The starting design is a 63-residue minibinder, modelled against a monooxygenase from Pseudomonadota, or possibly one domain of it. Every structure and binding outcome here is an in silico prediction, not a measurement.

Target sequence: MGKAMSQQSVFQDNKHHVCLELMKGEVADAVLEAIRECNNDVKVSNLPGFLVIEVPDRLEVSAESVCDHLGRSGWVMTDLNEIMAAFAGQIEIYTEQDLVLSRLKV

Starting binder: QDYERYYNPKHLKEFFELYEEAVESGDEESVRQILEVLVEAAEYVEFDDEEEAMYDKVLEENQ

The binder lays a short strand, Arg5 to Tyr7, along the target's Ala85 to Ala88, with backbone hydrogen bonds running from binder Glu4 to Asn8. Its Arg5 and Lys10 form salt bridges with target Glu21 and Glu82, and its His11 sits against target Met23. The binder's first and second helices cover the target's Leu47 to Phe50, and the second also reaches target Ser9 to Phe11.

Each variant changes the binder and is compared with the incumbent, the best design so far.

## Variant 1: Y6I+H11K+L35F

Y6I+H11K+L35F likely disfavors complex formation by a wide margin. The model cannot place this binder with confidence, so there are no new contacts to read. Tyr6 lay against target Phe87, His11 against target Met23, Ile83 and Ala85, and Leu35 had no lasting hold on the target. No single change can be blamed, and the starting design stays.

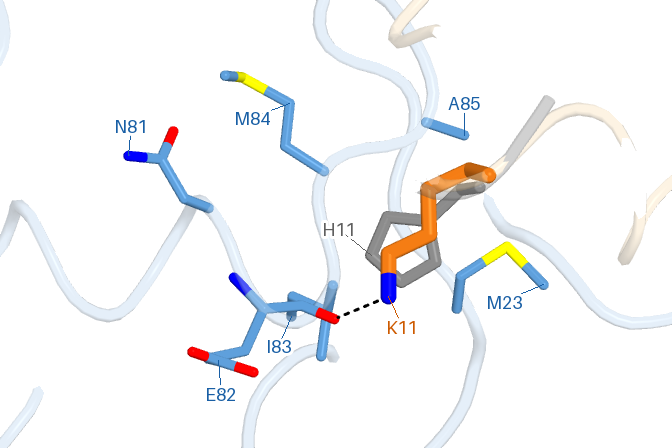
H11K near target Met23 and Asn81 to Ala85, with the old side chain in gray, the new one in orange and the target's residues in blue. In every panel, a dashed line is a polar contact in that particular model; the text goes by what most predictions agree on, which may be fewer bonds.

## Variant 2: D2S+R5I+E36V

D2S+R5I+E36V may render the binder less potent than the incumbent. Ile5 still rests on target Phe11 but cannot make arginine's salt bridge to Glu21. On the second helix, Val36 gives up glutamate's hydrogen bonds to target Ser9 and Val10. Position 2 was hardly engaged, so the lost polar contacts are the likelier cause. The changes are dropped.

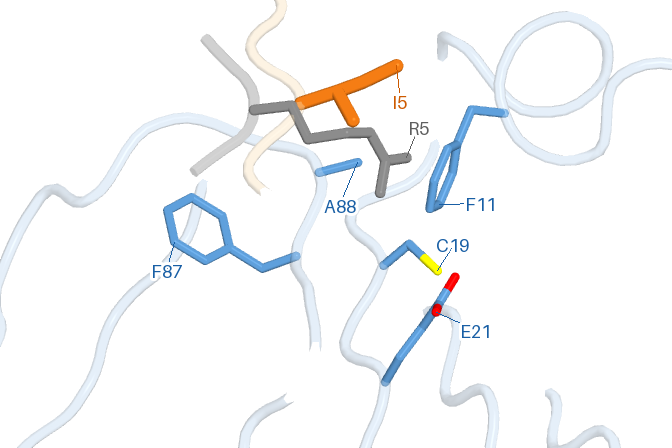
R5I with target Phe11, Cys19, Glu21, Phe87 and Ala88.

## Variant 3: I34M

By the model's reckoning, the I34M variant is a stronger binder than the incumbent. Ile34, on the second helix, reached only target Pro48, while methionine reaches Phe50 as well. Its longer, flexible side chain probably explains the gain, and its sulfur is a good partner for an aromatic ring. This becomes the incumbent.

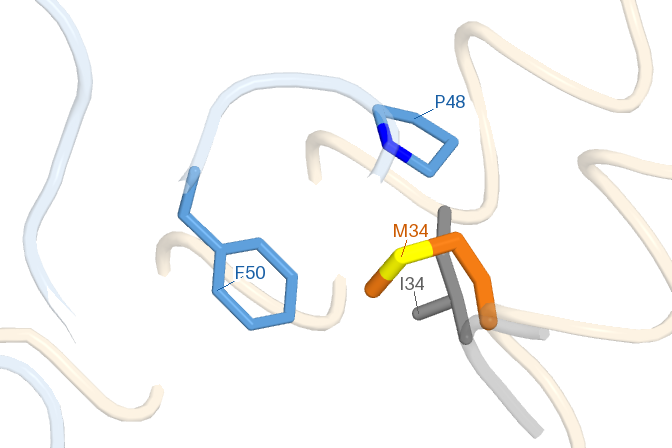
I34M with target Pro48 and Phe50.

## Variant 4: Y6F+E14A

Where Y6F+E14A is made, predicted affinity is roughly preserved. Phe6 keeps tyrosine's backbone bond and packing with target Phe87, while Ala14, on the first helix, only grazes the target Met23 that glutamate lay against. Neither the hydroxyl nor the glutamate seems essential here, though their effects could offset each other. The incumbent stays.

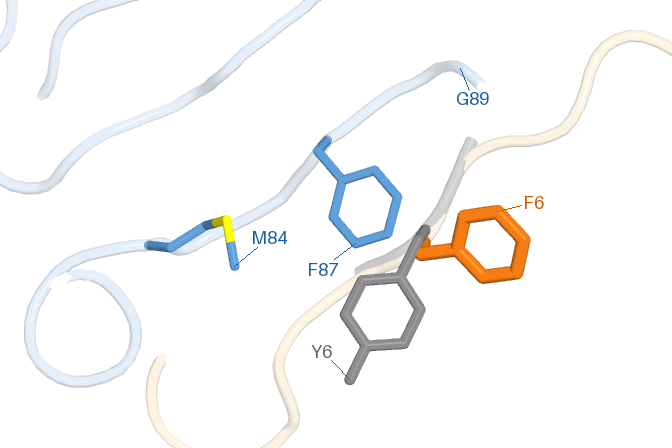
Y6F with target Met84, Phe87 and Gly89.

## Variant 5: F15Y+L18V+E24A

F15Y+L18V+E24A likely favors complex formation. On the first helix, Tyr15 keeps phenylalanine's packing against target Phe50 and Ala85, and its hydroxyl adds a hydrogen bond to Glu21. The smaller Val18 lets go of target Gly49 but holds Pro48 and Phe50. Position 24 is out of contact before and after.

The new hydrogen bond is an appealing explanation, but it is not tested alone. All three changes pass into the incumbent.

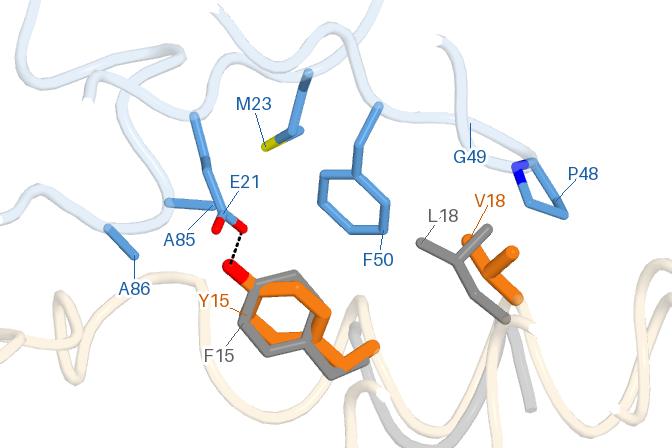
F15Y and L18V with target Glu21, Met23, Pro48 to Phe50, Ala85 and Ala86.

## Variant 6: K10G

K10G may render the binder far less potent than the incumbent. Glycine erases the salt bridge from this loop to target Glu82, and the neighboring binder His11 comes off target Ala85. The missing charge pair probably matters, and glycine's flexibility may also loosen the loop. Lys10 stays.

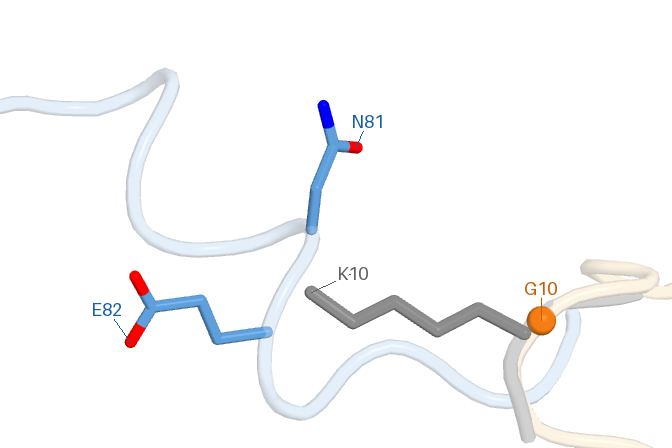
K10G with target Asn81 and Glu82.

## Variant 7: K10R+V18A

The model reckons K10R+V18A a weaker binder than the incumbent. Arg10 keeps the positive charge but only brushes target Asn81 and Glu82, with no salt bridge. Ala18 holds target Pro48 but falls short of Phe50, which binder Met34 also leaves. Either a poorly placed charge or thinner hydrophobic packing could be responsible, and neither change is kept.

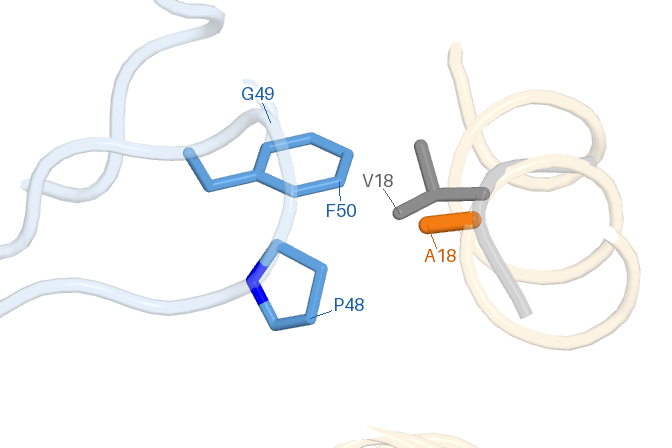
V18A with target Pro48, Gly49 and Phe50.

## Variant 8: Y3P+Y6N+H11K

With Y3P+Y6N+H11K, the binder's predicted affinity slips. Pro3, like tyrosine, just skims target Leu104. Asn6 stays against target Phe87 and adds a hydrogen bond to its backbone, but has no ring to offer. Lys11 retains histidine's packing while losing its bond to the backbone of target Asn81. The lost ring and the lost bond are both plausible costs, and the incumbent holds.

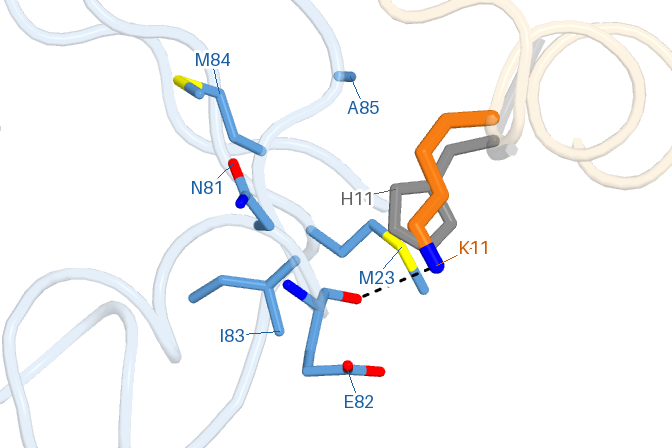
H11K with target Met23 and Asn81 to Ala85.

## Variant 9: R5P+Y6G

R5P+Y6G likely disfavors complex formation strongly. Pro5 trades the salt bridge with target Glu21 for contact with Phe11. Gly6 keeps the backbone bond to target Phe87 but has no side chain to lay against it. Proline and glycine are also poor strand formers, so the strand itself may suffer. Both are discarded.

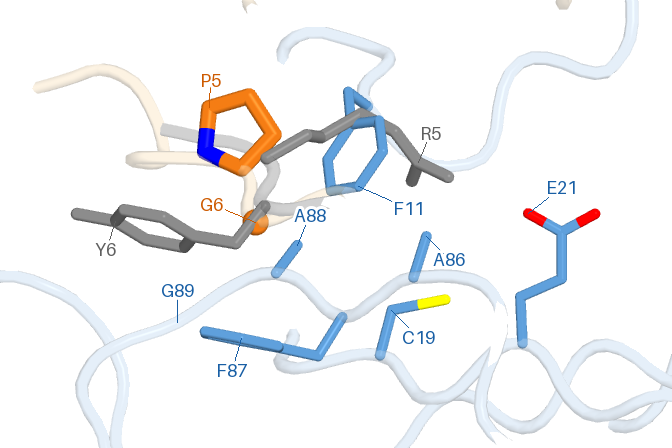
R5P and Y6G with target Phe11, Cys19, Glu21 and Ala86 to Gly89.

## Variant 10: Y3P+H11K+E14S

Y3P+H11K+E14S may leave the binder less potent than the incumbent. Position 3 remains peripheral, Lys11 again misses the backbone of target Asn81, and the short Ser14 retreats from target Met23 and Phe50. Alanine at 14 was tolerated in an earlier design, which points tentatively to the other changes, although Glu14 has since gained its Phe50 contact. Nothing carries forward.

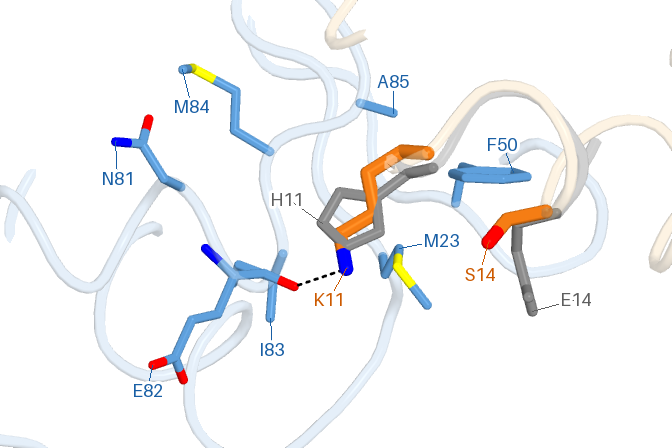
H11K and E14S with target Met23, Phe50 and Asn81 to Ala85.

## Variant 11: Y6F+V18I

By the model's estimate, Y6F+V18I binds more weakly than the incumbent. Both new residues keep their predecessors' partners: target Phe87 for Phe6, and Pro48 and Phe50 for Ile18. However, binder Glu14 and Met34 both lose target Phe50. Isoleucine's extra bulk may disturb the fit around that ring, though Y6F could contribute. The incumbent is unchanged.

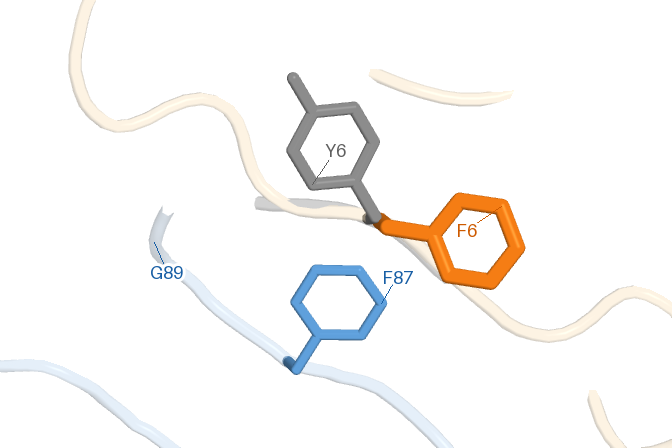
Y6F with target Phe87 and Gly89.

## Variant 12: E4Y+N8A

Where E4Y+N8A is made, computed affinity falls sharply. Tyr4 finds target Leu104, where glutamate only skirted Phe87 to Gly89. Ala8 keeps the backbone bond to target Ala85 but loses asparagine's packing there and its hydrogen bonds to Asn81 and Met84. Those bonds plausibly anchor the loop just past the binder's strand, and a methyl group cannot replace them. Both changes are set aside.

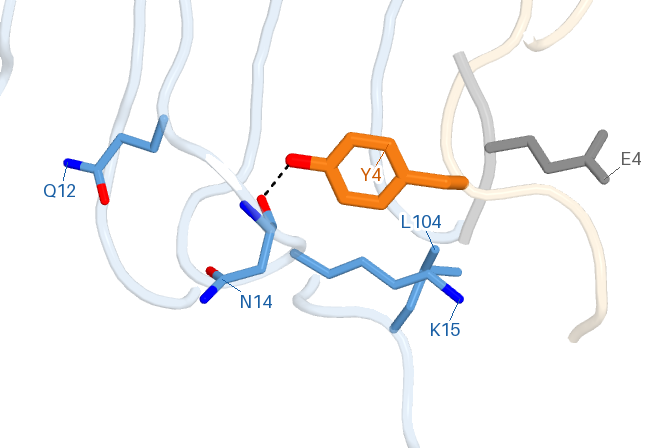
E4Y with target Gln12, Asn14, Lys15 and Leu104.

## Variant 13: Y6I

Y6I likely disfavors complex formation. Isoleucine suits strands and keeps both the backbone bond and the packing with target Phe87, so the local contacts do not explain the drop. Farther along, binder His11 loses target Ala85. A flat ring may simply fit Phe87 better than a branched chain does. Tyr6 stays.

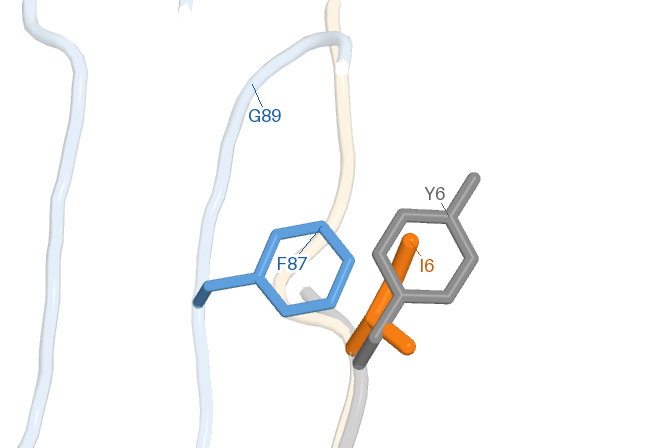
Y6I with target Phe87 and Gly89.

## Variant 14: D2R+E4G

D2R+E4G may render the binder more potent than the incumbent. Gly4 forms a backbone hydrogen bond with target Gly89, which Glu4 made in the starting design but no longer makes in the incumbent. Glycine's freedom may help the chain settle there. Arg2, like aspartate, has no stable partner, though shedding negative charge could suit this acidic target. The credit cannot be divided, and both changes enter the incumbent.

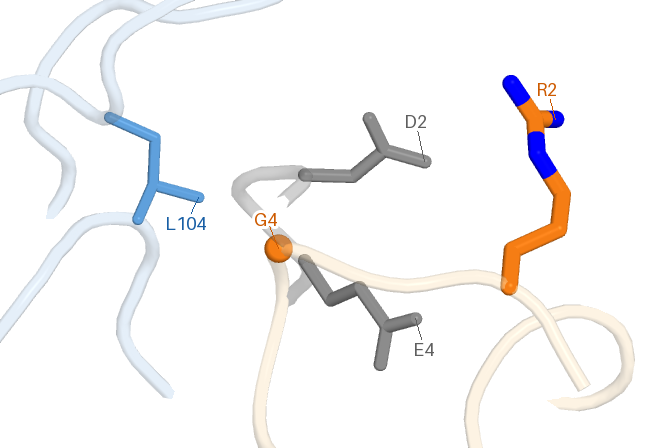
E4G and D2R with target Leu104.

## Variant 15: Y6F+M34L

In the model, Y6F+M34L is a much weaker binder than the incumbent. Phe6 again keeps its contacts with target Phe87. Leu34 touches target Pro48 but not Phe50, just as the original isoleucine did. That makes the loss of methionine's reach the likelier cause, although it is not isolated here. Neither change is adopted.

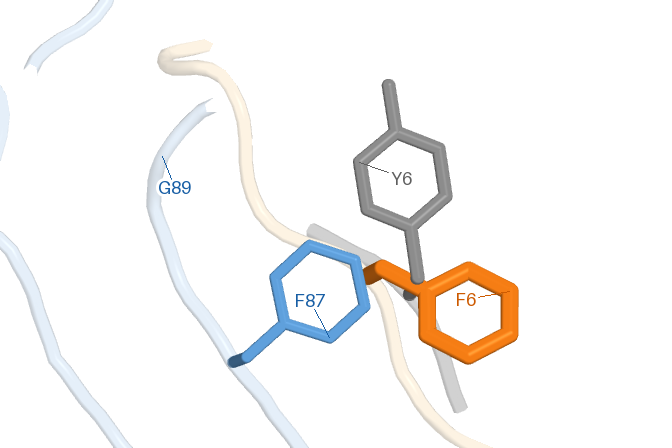
Y6F with target Phe87 and Gly89.

## Variant 16: R5V+Y6F+N8V

With R5V+Y6F+N8V, expected affinity drops steeply. Val5 has no charge for target Glu21, and Val8 packs against target Met84 and Ala85 without asparagine's hydrogen bond to the Met84 backbone. Phe6 holds its place, but binder Gly4 loses target Gly89. Hydrophobic side chains seem poor substitutes for these polar links, and the incumbent remains.

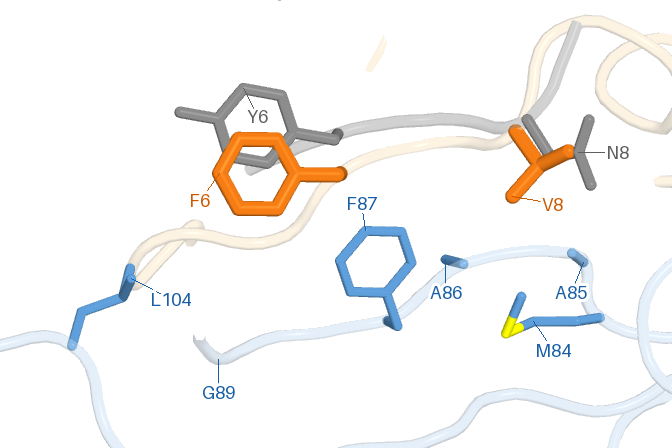
N8V and Y6F with target Met84 to Phe87, Gly89 and Leu104, the old binder laid onto the new pose.

## Variant 17: K10L+H11F+V18L

K10L+H11F+V18L likely disfavors complex formation heavily. Leu10 abandons the salt bridge to target Glu82. Binder Phe11 spreads over target Met23 and Glu82 to Ala85, but cannot make histidine's hydrogen bonds to the Asn81 and Glu82 backbone. Leu18 keeps valine's partners, while binder Met34 comes off target Phe50. Broader packing apparently does not repay these losses, and the changes are dropped.

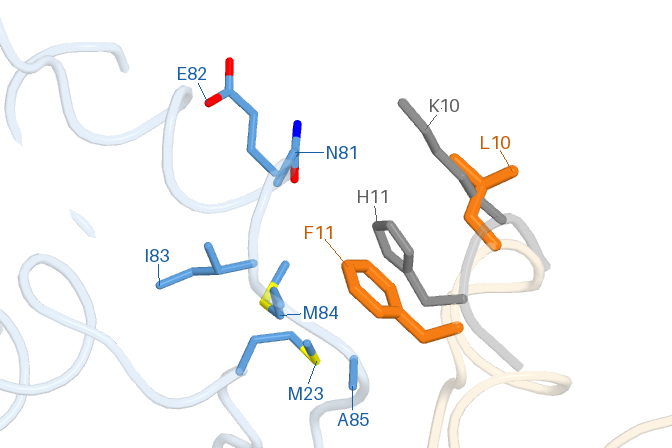
H11F and K10L with target Met23 and Asn81 to Ala85, the old binder laid onto the new pose.

## Variant 18: Y7E

Y7E may render the binder far less potent than the incumbent, and the model finds no reliable placement for it. Tyr7 lay on target Ala86, within the paired strands. Putting a charge on that nonpolar spot is probably costly, as is removing the ring, but there are no new contacts to confirm either. Tyr7 is retained.

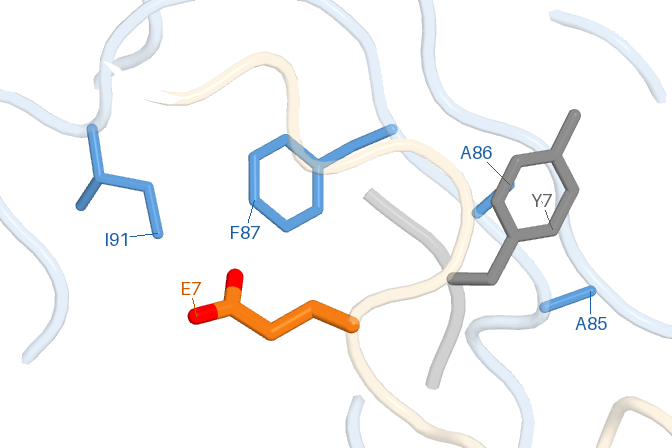
Y7E with target Ala85, Ala86, Phe87 and Ile91.

## Variant 19: R5I

By the model's reckoning, R5I is a far weaker binder than the incumbent. Isoleucine settles against target Phe11, but the salt bridge to Glu21 disappears and binder His11 loses target Ala85. With this change standing alone, the charge pair looks like the main loss, which fits the earlier isoleucine, proline and valine variants. Arg5 stays.

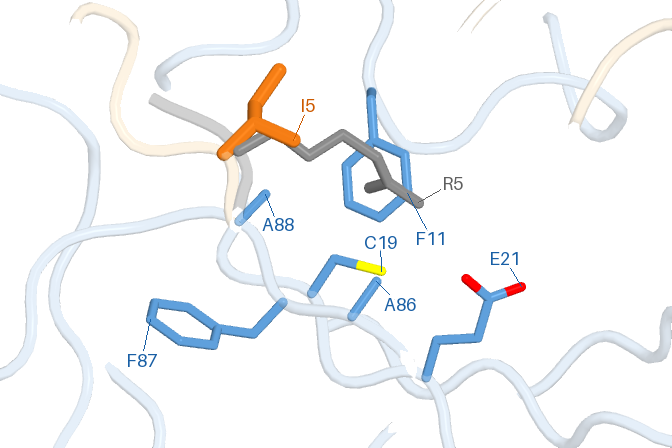
R5I with target Phe11, Cys19, Glu21 and Ala86 to Ala88.

## What this target wants

The best design is variant 14, which carries D2R+E4G+F15Y+L18V+E24A+I34M. It is predicted to bind far better than the start, with a confidently modelled interface.

Final binder: QRYGRYYNPKHLKEYFEVYEEAVASGDEESVRQMLEVLVEAAEYVEFDDEEEAMYDKVLEENQ

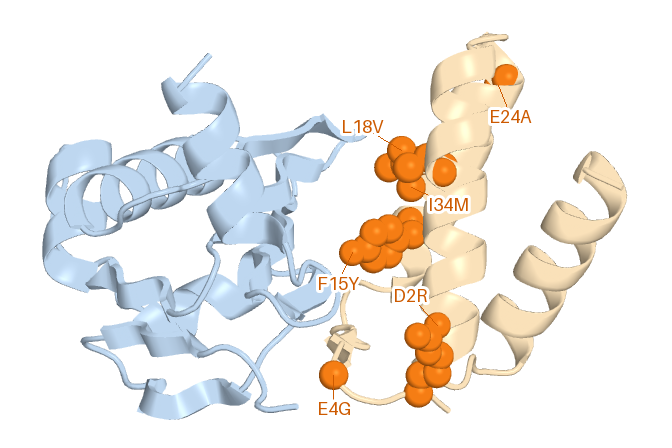
The whole final complex, with the target in pale blue, the binder in pale orange and the side chains that differ from the start as orange spheres.

The predictions favor a binder strand paired with target Ala85 to Gly89, with tyrosines at 6 and 7 lying on target Phe87 and Ala86. Phenylalanine at 6 is tolerated in one combination but appears in no improved variant. Glycine at 4 is favored, though only tested alongside Arg2.

Around the strand, they favor specific polar partners: binder Arg5 for target Glu21, Lys10 for target Glu82, and Asn8 and His11 for the target's backbone between Asn81 and Met84. The evidence is most direct for Arg5 and Lys10, each changed on its own.

At target Pro48 and Phe50, they favor a close hydrophobic fit. Binder Met34 offers the reach that isoleucine and leucine lack. Valine at 18 and tyrosine at 15, which also bonds to target Glu21, are favored as part of a combined change.

The predictions argue against trading salt bridges or hydrogen bonds for hydrophobic contact, putting proline or glycine at 5 and 6, placing an acid at 7, and making changes that pull binder Met34 away from target Phe50.